Engineer: The target is the bacterial TdcF protein: MSIKRYGTPTKPGALPFSKAAGADGWLFVSGQVPRDADGEIVTGNITVQARVTLENLKKVLESAGYSLEDVVRVNVFLDDPRDFAGFNKVYAQFFTAEHAPARVCVQAMMMSDLRVEVDCVAYKKD

The starting nanobody, numbered sequentially along its chain, is: QVQLQESGGGLVQAGGSLRLSCAASGSTSNFYEMGWYRQAPGKQRELVAAIFSSGRTFYANSVKGRFTISRDNAANTVYLQMNSLKPEDTAVYYCNVILFLSFYDSREYWGQGTQVTVSS

Structure prediction before any mutation:
Amino acid sequence: MSIKRYGTPTKPGALPFSKAAGADGWLFVSGQVPRDADGEIVTGNITVQARVTLENLKKVLESAGYSLEDVVRVNVFLDDPRDFAGFNKVYAQFFTAEHAPARVCVQAMMMSDLRVEVDCVAYKKD
Amino acid sequence: QVQLQESGGGLVQAGGSLRLSCAASGSTSNFYEMGWYRQAPGKQRELVAAIFSSGRTFYANSVKGRFTISRDNAANTVYLQMNSLKPEDTAVYYCNVILFLSFYDSREYWGQGTQVTVSS
Repeated sequence: MSIKRYGTPTKPGALPFSKAAGADGWLFVSGQVPRDADGEIVTGNITVQARVTLENLKKVLESAGYSLEDVVRVNVFLDDPRDFAGFNKVYAQFFTAEHAPARVCVQAMMMSDLRVEVDCVAYKKD
Repeated sequence: QVQLQESGGGLVQAGGSLRLSCAASGSTSNFYEMGWYRQAPGKQRELVAAIFSSGRTFYANSVKGRFTISRDNAANTVYLQMNSLKPEDTAVYYCNVILFLSFYDSREYWGQGTQVTVSS
């Protein structure tokens, strides 16, 4: 079985990572941040940034033929742990208790000036 | 029951200055984040500036270098100093706060808004 890659870099000198890569029904999605369609960070509180980030995660999954219900694992990185409750209110609008993935949520200093980054692993029998 | 009282809006000529204030009452608990959003007619509400209890600040690119956010923790009050005002800054400005009660309980509150009008 070969590895399928989504959103692979095309320019010389671009950093060597794809938006997602997978094999054998597994999909590994790169960290999503609160960027809009123009690639700019959407400023706002955790409610704003979590929504944009989780919508971006959903879009990457869908571009590869997966849905949020296929998600097995979520990694959540918060710039400030006091955003935990606010993040969870938005998160619950995307992931239901019935299909809840395994999750970790930790504080981390991220590479850009933003409040949240999320990645995931999905599985779909195929 | 947090209540927010905004003040300082009004009409000003382009190039002028205004200072917005927002006083929070009804709770003595920790205000983790305080900030200002604005909404012009026909547009979505957008962040202008935010300040955390740590003193860390965020600014929209359109106001960076012209606006300064500050807070008085003893008074539970957030300020927005707006200098070099432009007609594009015309909007209703809303105060927003996040009350941190615990890692499992935080609450968001909004003010009623104050009009800022910048004439050319």

Analyst: All structures and binding outcomes here are predictions from modeled complexes, not measurements.

Engineer: Take F31I, in the binder's CDR1. Which word fits its binding: stronger or weaker?

Analyst: Weaker, by a large predicted margin. F31 has no steady contact with the target, yet the isoleucine variant cannot be placed on it with confidence. The contacts don't explain this, though the ring may help shape the loop.

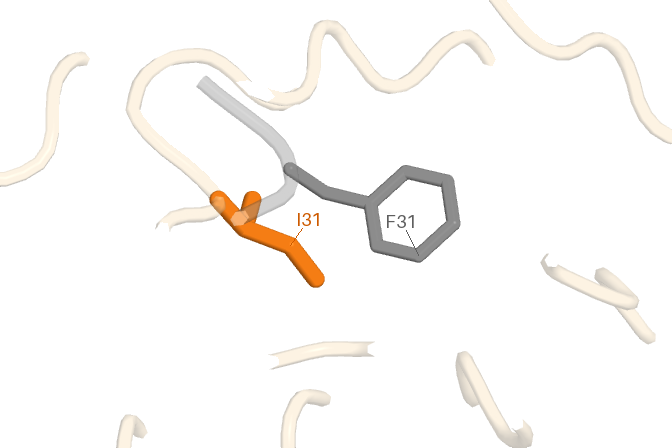
F31I has no target residue near enough to draw; close-ups show the old side chain in gray, the new in orange and target residues in blue. Each close-up shows one of several predicted models, with close polar atoms joined by dashes; a bond that most other predictions lack is treated as absent in the text.

Engineer: True or false: compared with the parent sequence, F52L in CDR2 changes binding very little.

Analyst: False; predicted binding improves. F52 rests against target R115, whereas leucine only grazes it and target D80. Meanwhile, binder F58 gains contact with R115, and binder I98 with target N45. The smaller side chain may let other residues settle against the target. F52L joins the parent sequence.

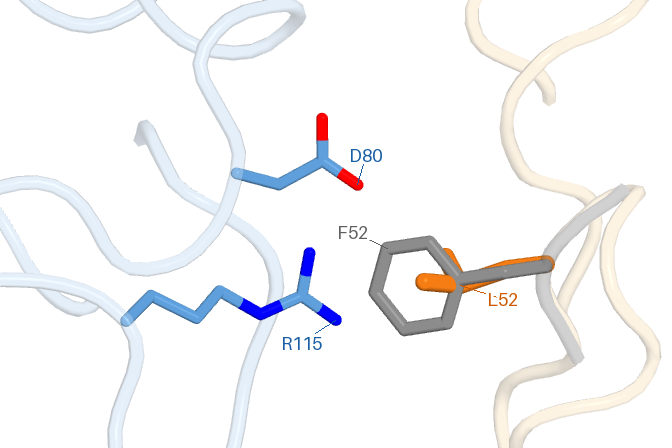
F52L is shown with target D80 and R115.

Engineer: Does combining L52N and S53N in CDR2 with Y104L in CDR3 weaken or strengthen the association?

Analyst: It is predicted to weaken it greatly. In the parent sequence, S53 hydrogen-bonds to target R82, Y104 lies against target F84, and L52 makes only light contact. The variant has no reliable modeled arrangement. Disturbing the hydrogen bond and the aromatic packing together could be costly, but no substitution can be singled out.

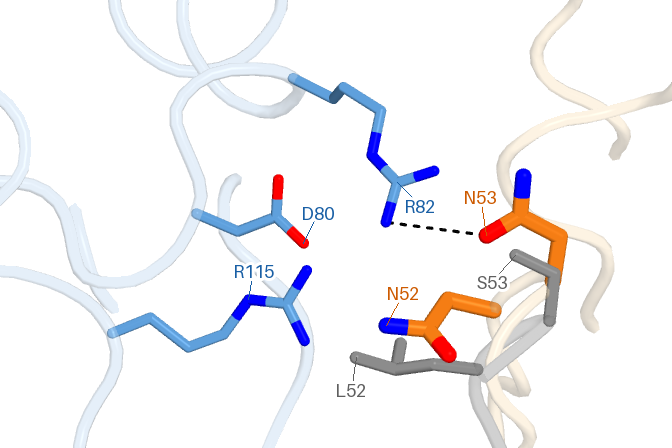
S53N and L52N are shown with target D80, R82 and R115.

Engineer: Should I prioritize F100L, in CDR3, when choosing which binders to make?

Analyst: Yes; predicted binding rises. Leucine packs against target R82 as phenylalanine does, so that contact needs no ring. Nearby, binder F103 gives up its contact with R82 and a backbone hydrogen bond to target A85, and meets target F84 instead. That aromatic pairing may be the benefit, even though binder R107 now approaches the similarly charged target K89. F100L is carried forward.

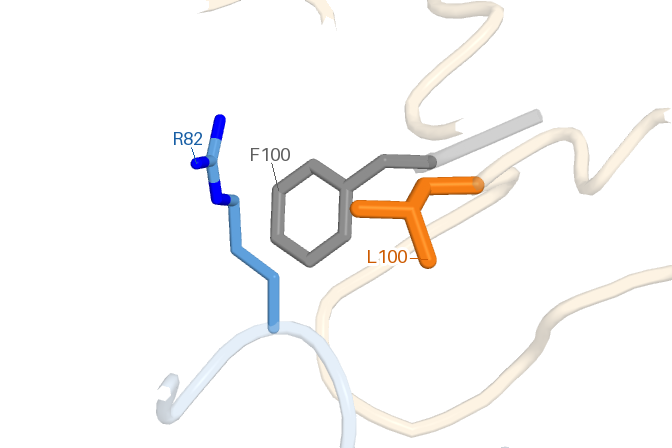
F100L is shown beside target R82.

Engineer: Stronger or weaker for F58V in CDR2, with L100H and F103L in CDR3?

Analyst: Much weaker in the prediction. Binder H100 still meets target R82, and binder L103 still meets target F84. Valine at 58, however, loses the packing against target R115 and just brushes target T43. An aromatic face suits arginine's flat, charged end, so that loss may matter, as may the missing ring at 103. Binder R107 moving away from target K89 does not compensate.

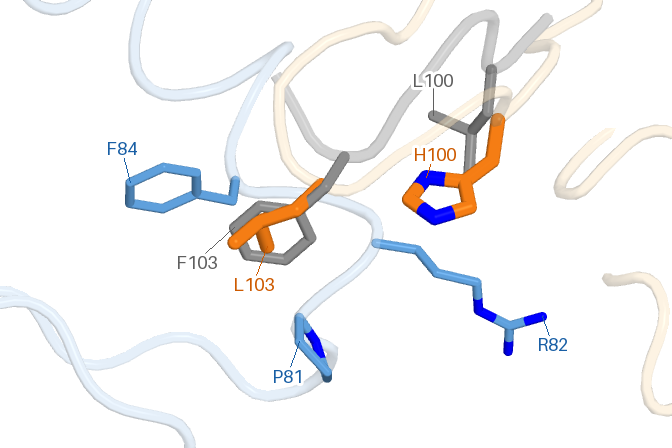
F103L and L100H appear with target P81, R82 and F84.

Engineer: True or false: L52N, F103Y and Y104R together make little difference.

Analyst: False; modeled binding deteriorates. Binder position 52 stays in light contact with target D80 and R82, and binder Y103 keeps the packing against target F84. Arginine at 104 only skims target F84 and A85, where tyrosine packs against F84. Losing that ring contact is a plausible cause, despite a new hydrogen bond from binder S54 to target R82, but the three effects aren't separated.

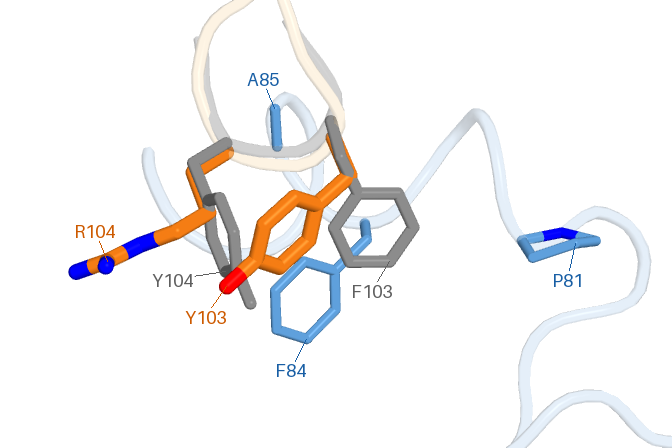
F103Y and Y104R appear with target P81, F84 and A85.

Engineer: Does F58W alone weaken or strengthen the association?

Analyst: Neither, according to the prediction. Tryptophan lies against target R115 just as phenylalanine does. Either ring seems to give the arginine a suitable surface, and the parent sequence keeps F58.

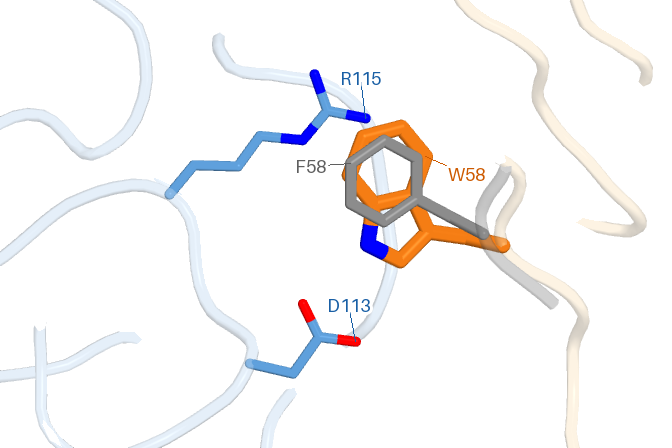
F58W is shown with target D113 and R115.

Engineer: Is S54T, in CDR2, worth prioritizing?

Analyst: There is no particular reason to; expected binding is about the same. Serine and threonine both barely reach target R82, so the added methyl group appears to find little to do. It is not retained.

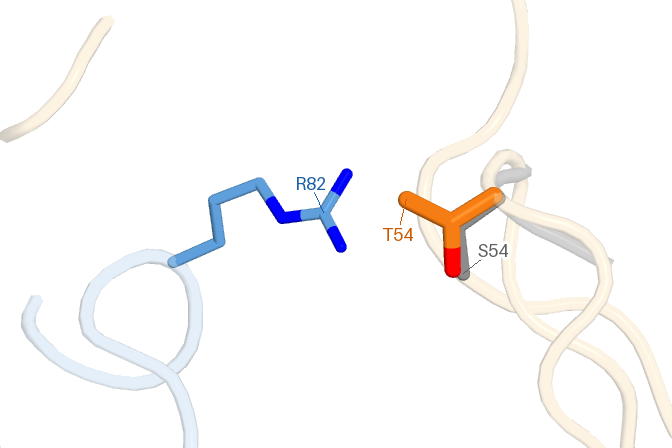
S54T is shown beside target R82.

Engineer: Pick the word for I98F, in CDR3: stronger or weaker?

Analyst: Weaker, as modeled. Isoleucine packs against target N45, and phenylalanine keeps that contact while also reaching target I46. The extra contact doesn't explain the decline. One possibility is that a bulky ring fits poorly beside N45, a polar residue that several binder side chains hydrogen-bond to.

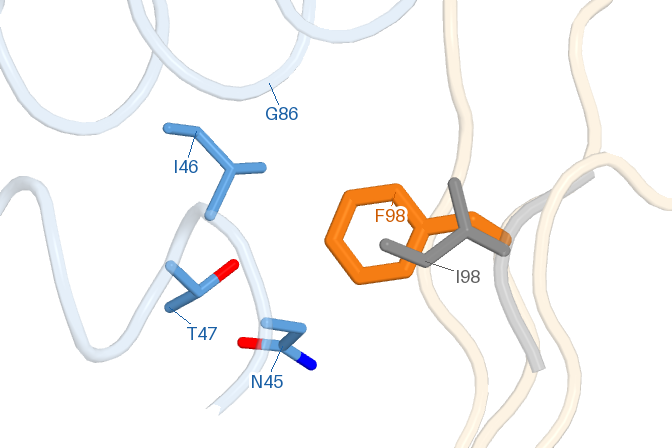
I98F appears with target N45, I46, T47 and G86.

Engineer: True or false: A50I in CDR2, with F103S and D105G in CDR3, leaves binding much as it is.

Analyst: False; predicted binding deteriorates sharply, and no convincing complex emerges. Binder A50 and D105 only graze target R115 and A85, respectively, while binder F103 packs against target F84. Serine removes that nonpolar surface, isoleucine adds bulk, and glycine may loosen the loop. Any of these could contribute.

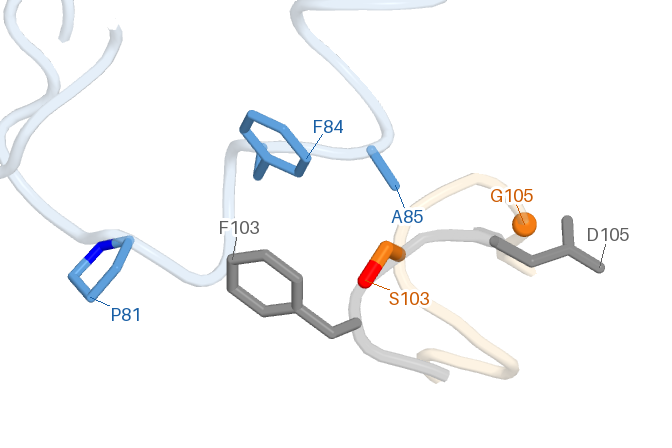
F103S and D105G appear with target P81, F84 and A85.

Engineer: Does Y32N, in CDR1, weaken or strengthen the association?

Analyst: It weakens the computed association. Tyrosine spans target D80, R82 and D83 and hydrogen-bonds to D83. Asparagine retains only the R82 contact. Although it can form hydrogen bonds, it probably lacks the reach and broad surface to cover this patch.

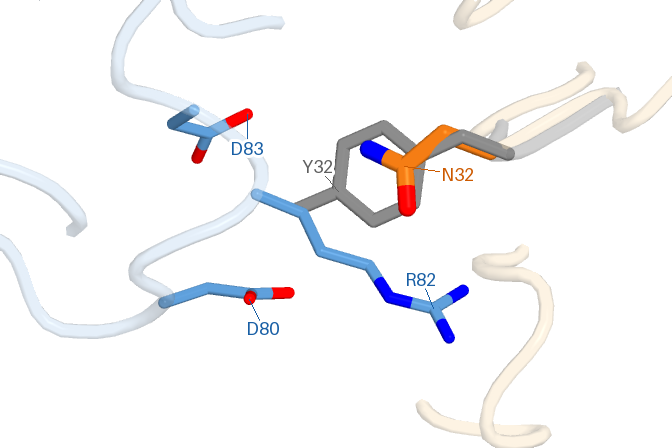
Y32N is shown with target D80, R82 and D83.

Engineer: Should I prioritize S53Y and F58Y in CDR2, combined with N96M in CDR3?

Analyst: No; predicted binding falls steeply. Tyrosine at 53 loses serine's hydrogen bond to target R82, and methionine at 96 loses asparagine's to target N45. Hydrogen bonds from binder Y37 to target N45 and from binder E108 to target T47 also disappear. Binder Y58 keeps its packing and adds a hydrogen bond to target D79, and binder L52 settles against target D80, but these gains apparently cannot offset the damage to the polar network.

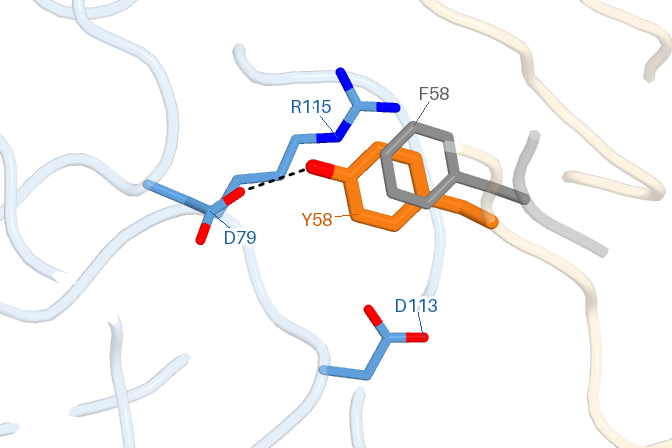
F58Y is shown with target D79, D113 and R115.

Engineer: Stronger or weaker for S54R, F58Y and F103V together?

Analyst: Far weaker, by prediction. Arginine at 54 packs against target R82, which serine hardly touches, and so brings two positive charges together. Binder Y58 keeps contact with target R115, and binder V103 with target F84. Charge repulsion and the smaller surface at 103 are both reasonable suspects.

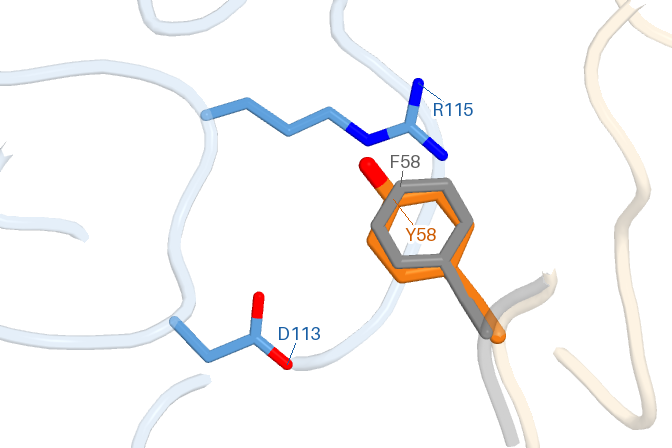
F58Y appears beside target D113 and R115.

Engineer: True or false: F58Y with the CDR3 substitutions F103M and E108R has little effect.

Analyst: False; expected binding is far poorer, and the variant's placement is too uncertain to describe its contacts. In the parent sequence, F58 meets target R115, F103 meets target F84, and E108 hydrogen-bonds to target N45 and T47. Arginine's side chain cannot accept hydrogen bonds as glutamate's does, and methionine removes a ring, but their shares of the loss are unknown.

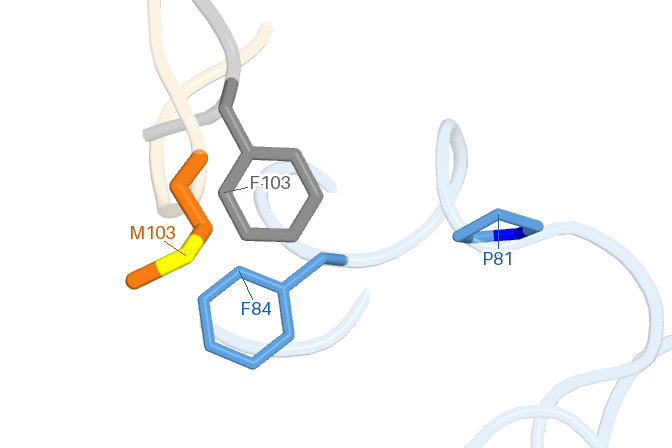
F103M is shown with target P81 and F84, with the variant laid onto the parent sequence's pose.

Engineer: Does F58W, with I98T and R107E in CDR3, weaken or strengthen the association?

Analyst: It strengthens the predicted association. Binder W58 keeps the packing against target R115 and adds a hydrogen bond to target D113. R107E replaces a positive charge near target K89 with a negative one that scarcely touches it, suggesting relief of repulsion more than a salt bridge. Threonine at 98 loses the packing against target N45, and binder Y37 loses one hydrogen bond to that residue.

F58W alone is about neutral, so the gain seems to need at least one of its partners. All three enter the parent sequence.

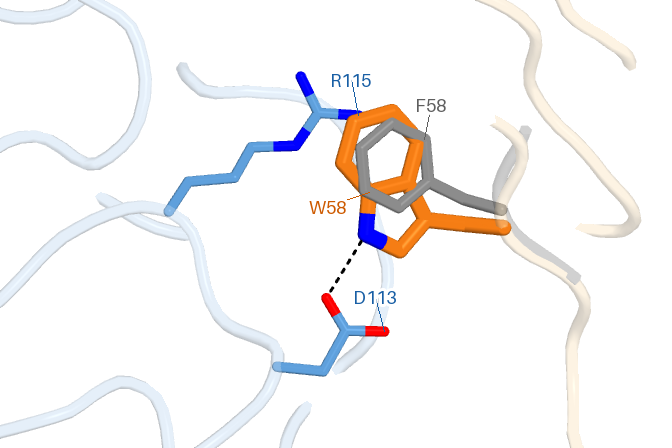
F58W appears beside target D113 and R115.

Engineer: Should Y32R, in CDR1, be a priority?

Analyst: No; computed binding falls. Arginine forms a salt bridge with target D80 and still packs against target R82, but it loses tyrosine's contacts with target D83 and sits near the positive target R115. Binder W58 also loses its hydrogen bond to target D113. Both replacements at 32 give up D83, which suggests that tyrosine's neutral ring and hydroxyl suit this patch of mixed charges.

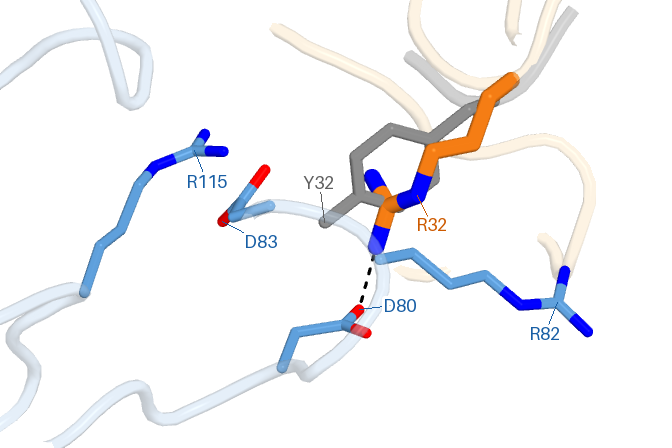
Y32R is shown with target D80, R82, D83 and R115.

Engineer: Stronger or weaker for S54T and W58F in CDR2, plus S106T in CDR3?

Analyst: Weaker, in the modeled complex. Binder position 54 still only brushes target R82. Threonine at 106 keeps the backbone hydrogen bond to target K89 and adds packing against it and target A85. Phenylalanine at 58 stays against target R115 but cannot hydrogen-bond to target D113, and binder F103 loses contact with target P81. Those losses may outweigh the added packing, and the parent sequence stays unchanged.

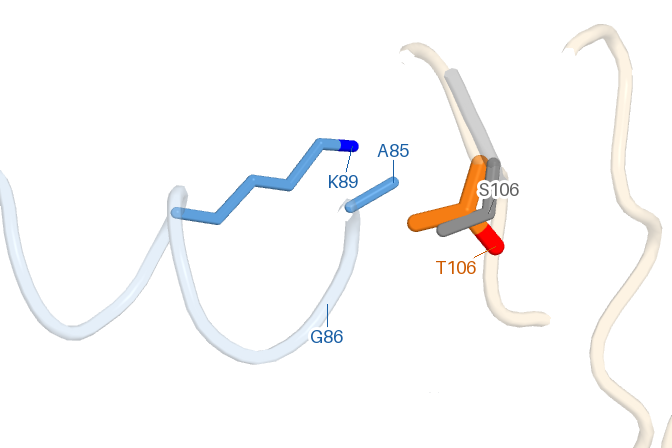
S106T appears with target A85, G86 and K89.

Engineer: Which design is best overall?

Analyst: The one carrying F52L, F58W, I98T, F100L and R107E. It is predicted to bind far better than the starting nanobody, with moderate confidence in the modeled interface. Its sequence is: QVQLQESGGGLVQAGGSLRLSCAASGSTSNFYEMGWYRQAPGKQRELVAAILSSGRTWYANSVKGRFTISRDNAANTVYLQMNSLKPEDTAVYYCNVTLLLSFYDSEEYWGQGTQVTVSS

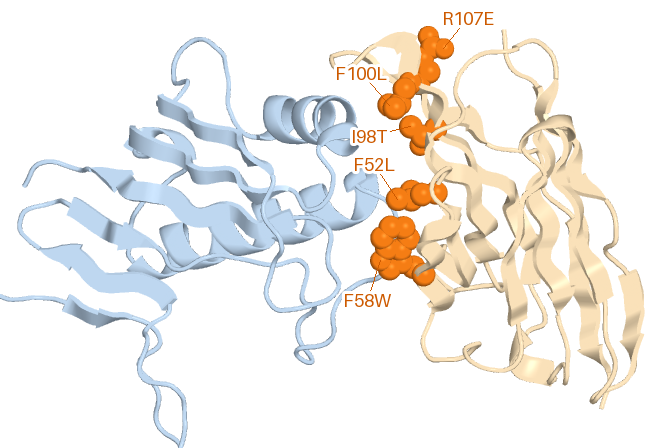
The whole final complex shows the target in pale blue and the binder in pale orange, with side chains that differ from the start as orange spheres.

Engineer: What does this target want from a binder?

Analyst: The predictions favor aromatic side chains at four binder positions: tyrosine at 32 across target D80, R82 and D83, a ring at 58 against target R115, and rings at 103 and 104 against target F84. Tryptophan at 58 can also hydrogen-bond to target D113. Single substitutions support Y32, whereas the need for the other rings is inferred from combined changes. At binder positions 52 and 100, leucine is favored over phenylalanine.

The favored design also keeps a polar network. Binder S53 hydrogen-bonds to target R82, binder Y37, N96 and E108 to target N45, and binder S106 makes a backbone hydrogen bond with target K89. Binder E33 forms a salt bridge with target R115, binder R56 does so with target D79 and D113, and framework L47 lies against target T43 and G44, though no variant tests those three positions.

The predictions discourage a bulky ring at binder position 98 and, less directly, replacing the hydrogen-bonding side chains or placing positive charges beside target R82, K89 or R115. Added contacts alone are a poor guide, since several variants gain them and still have weaker predicted binding.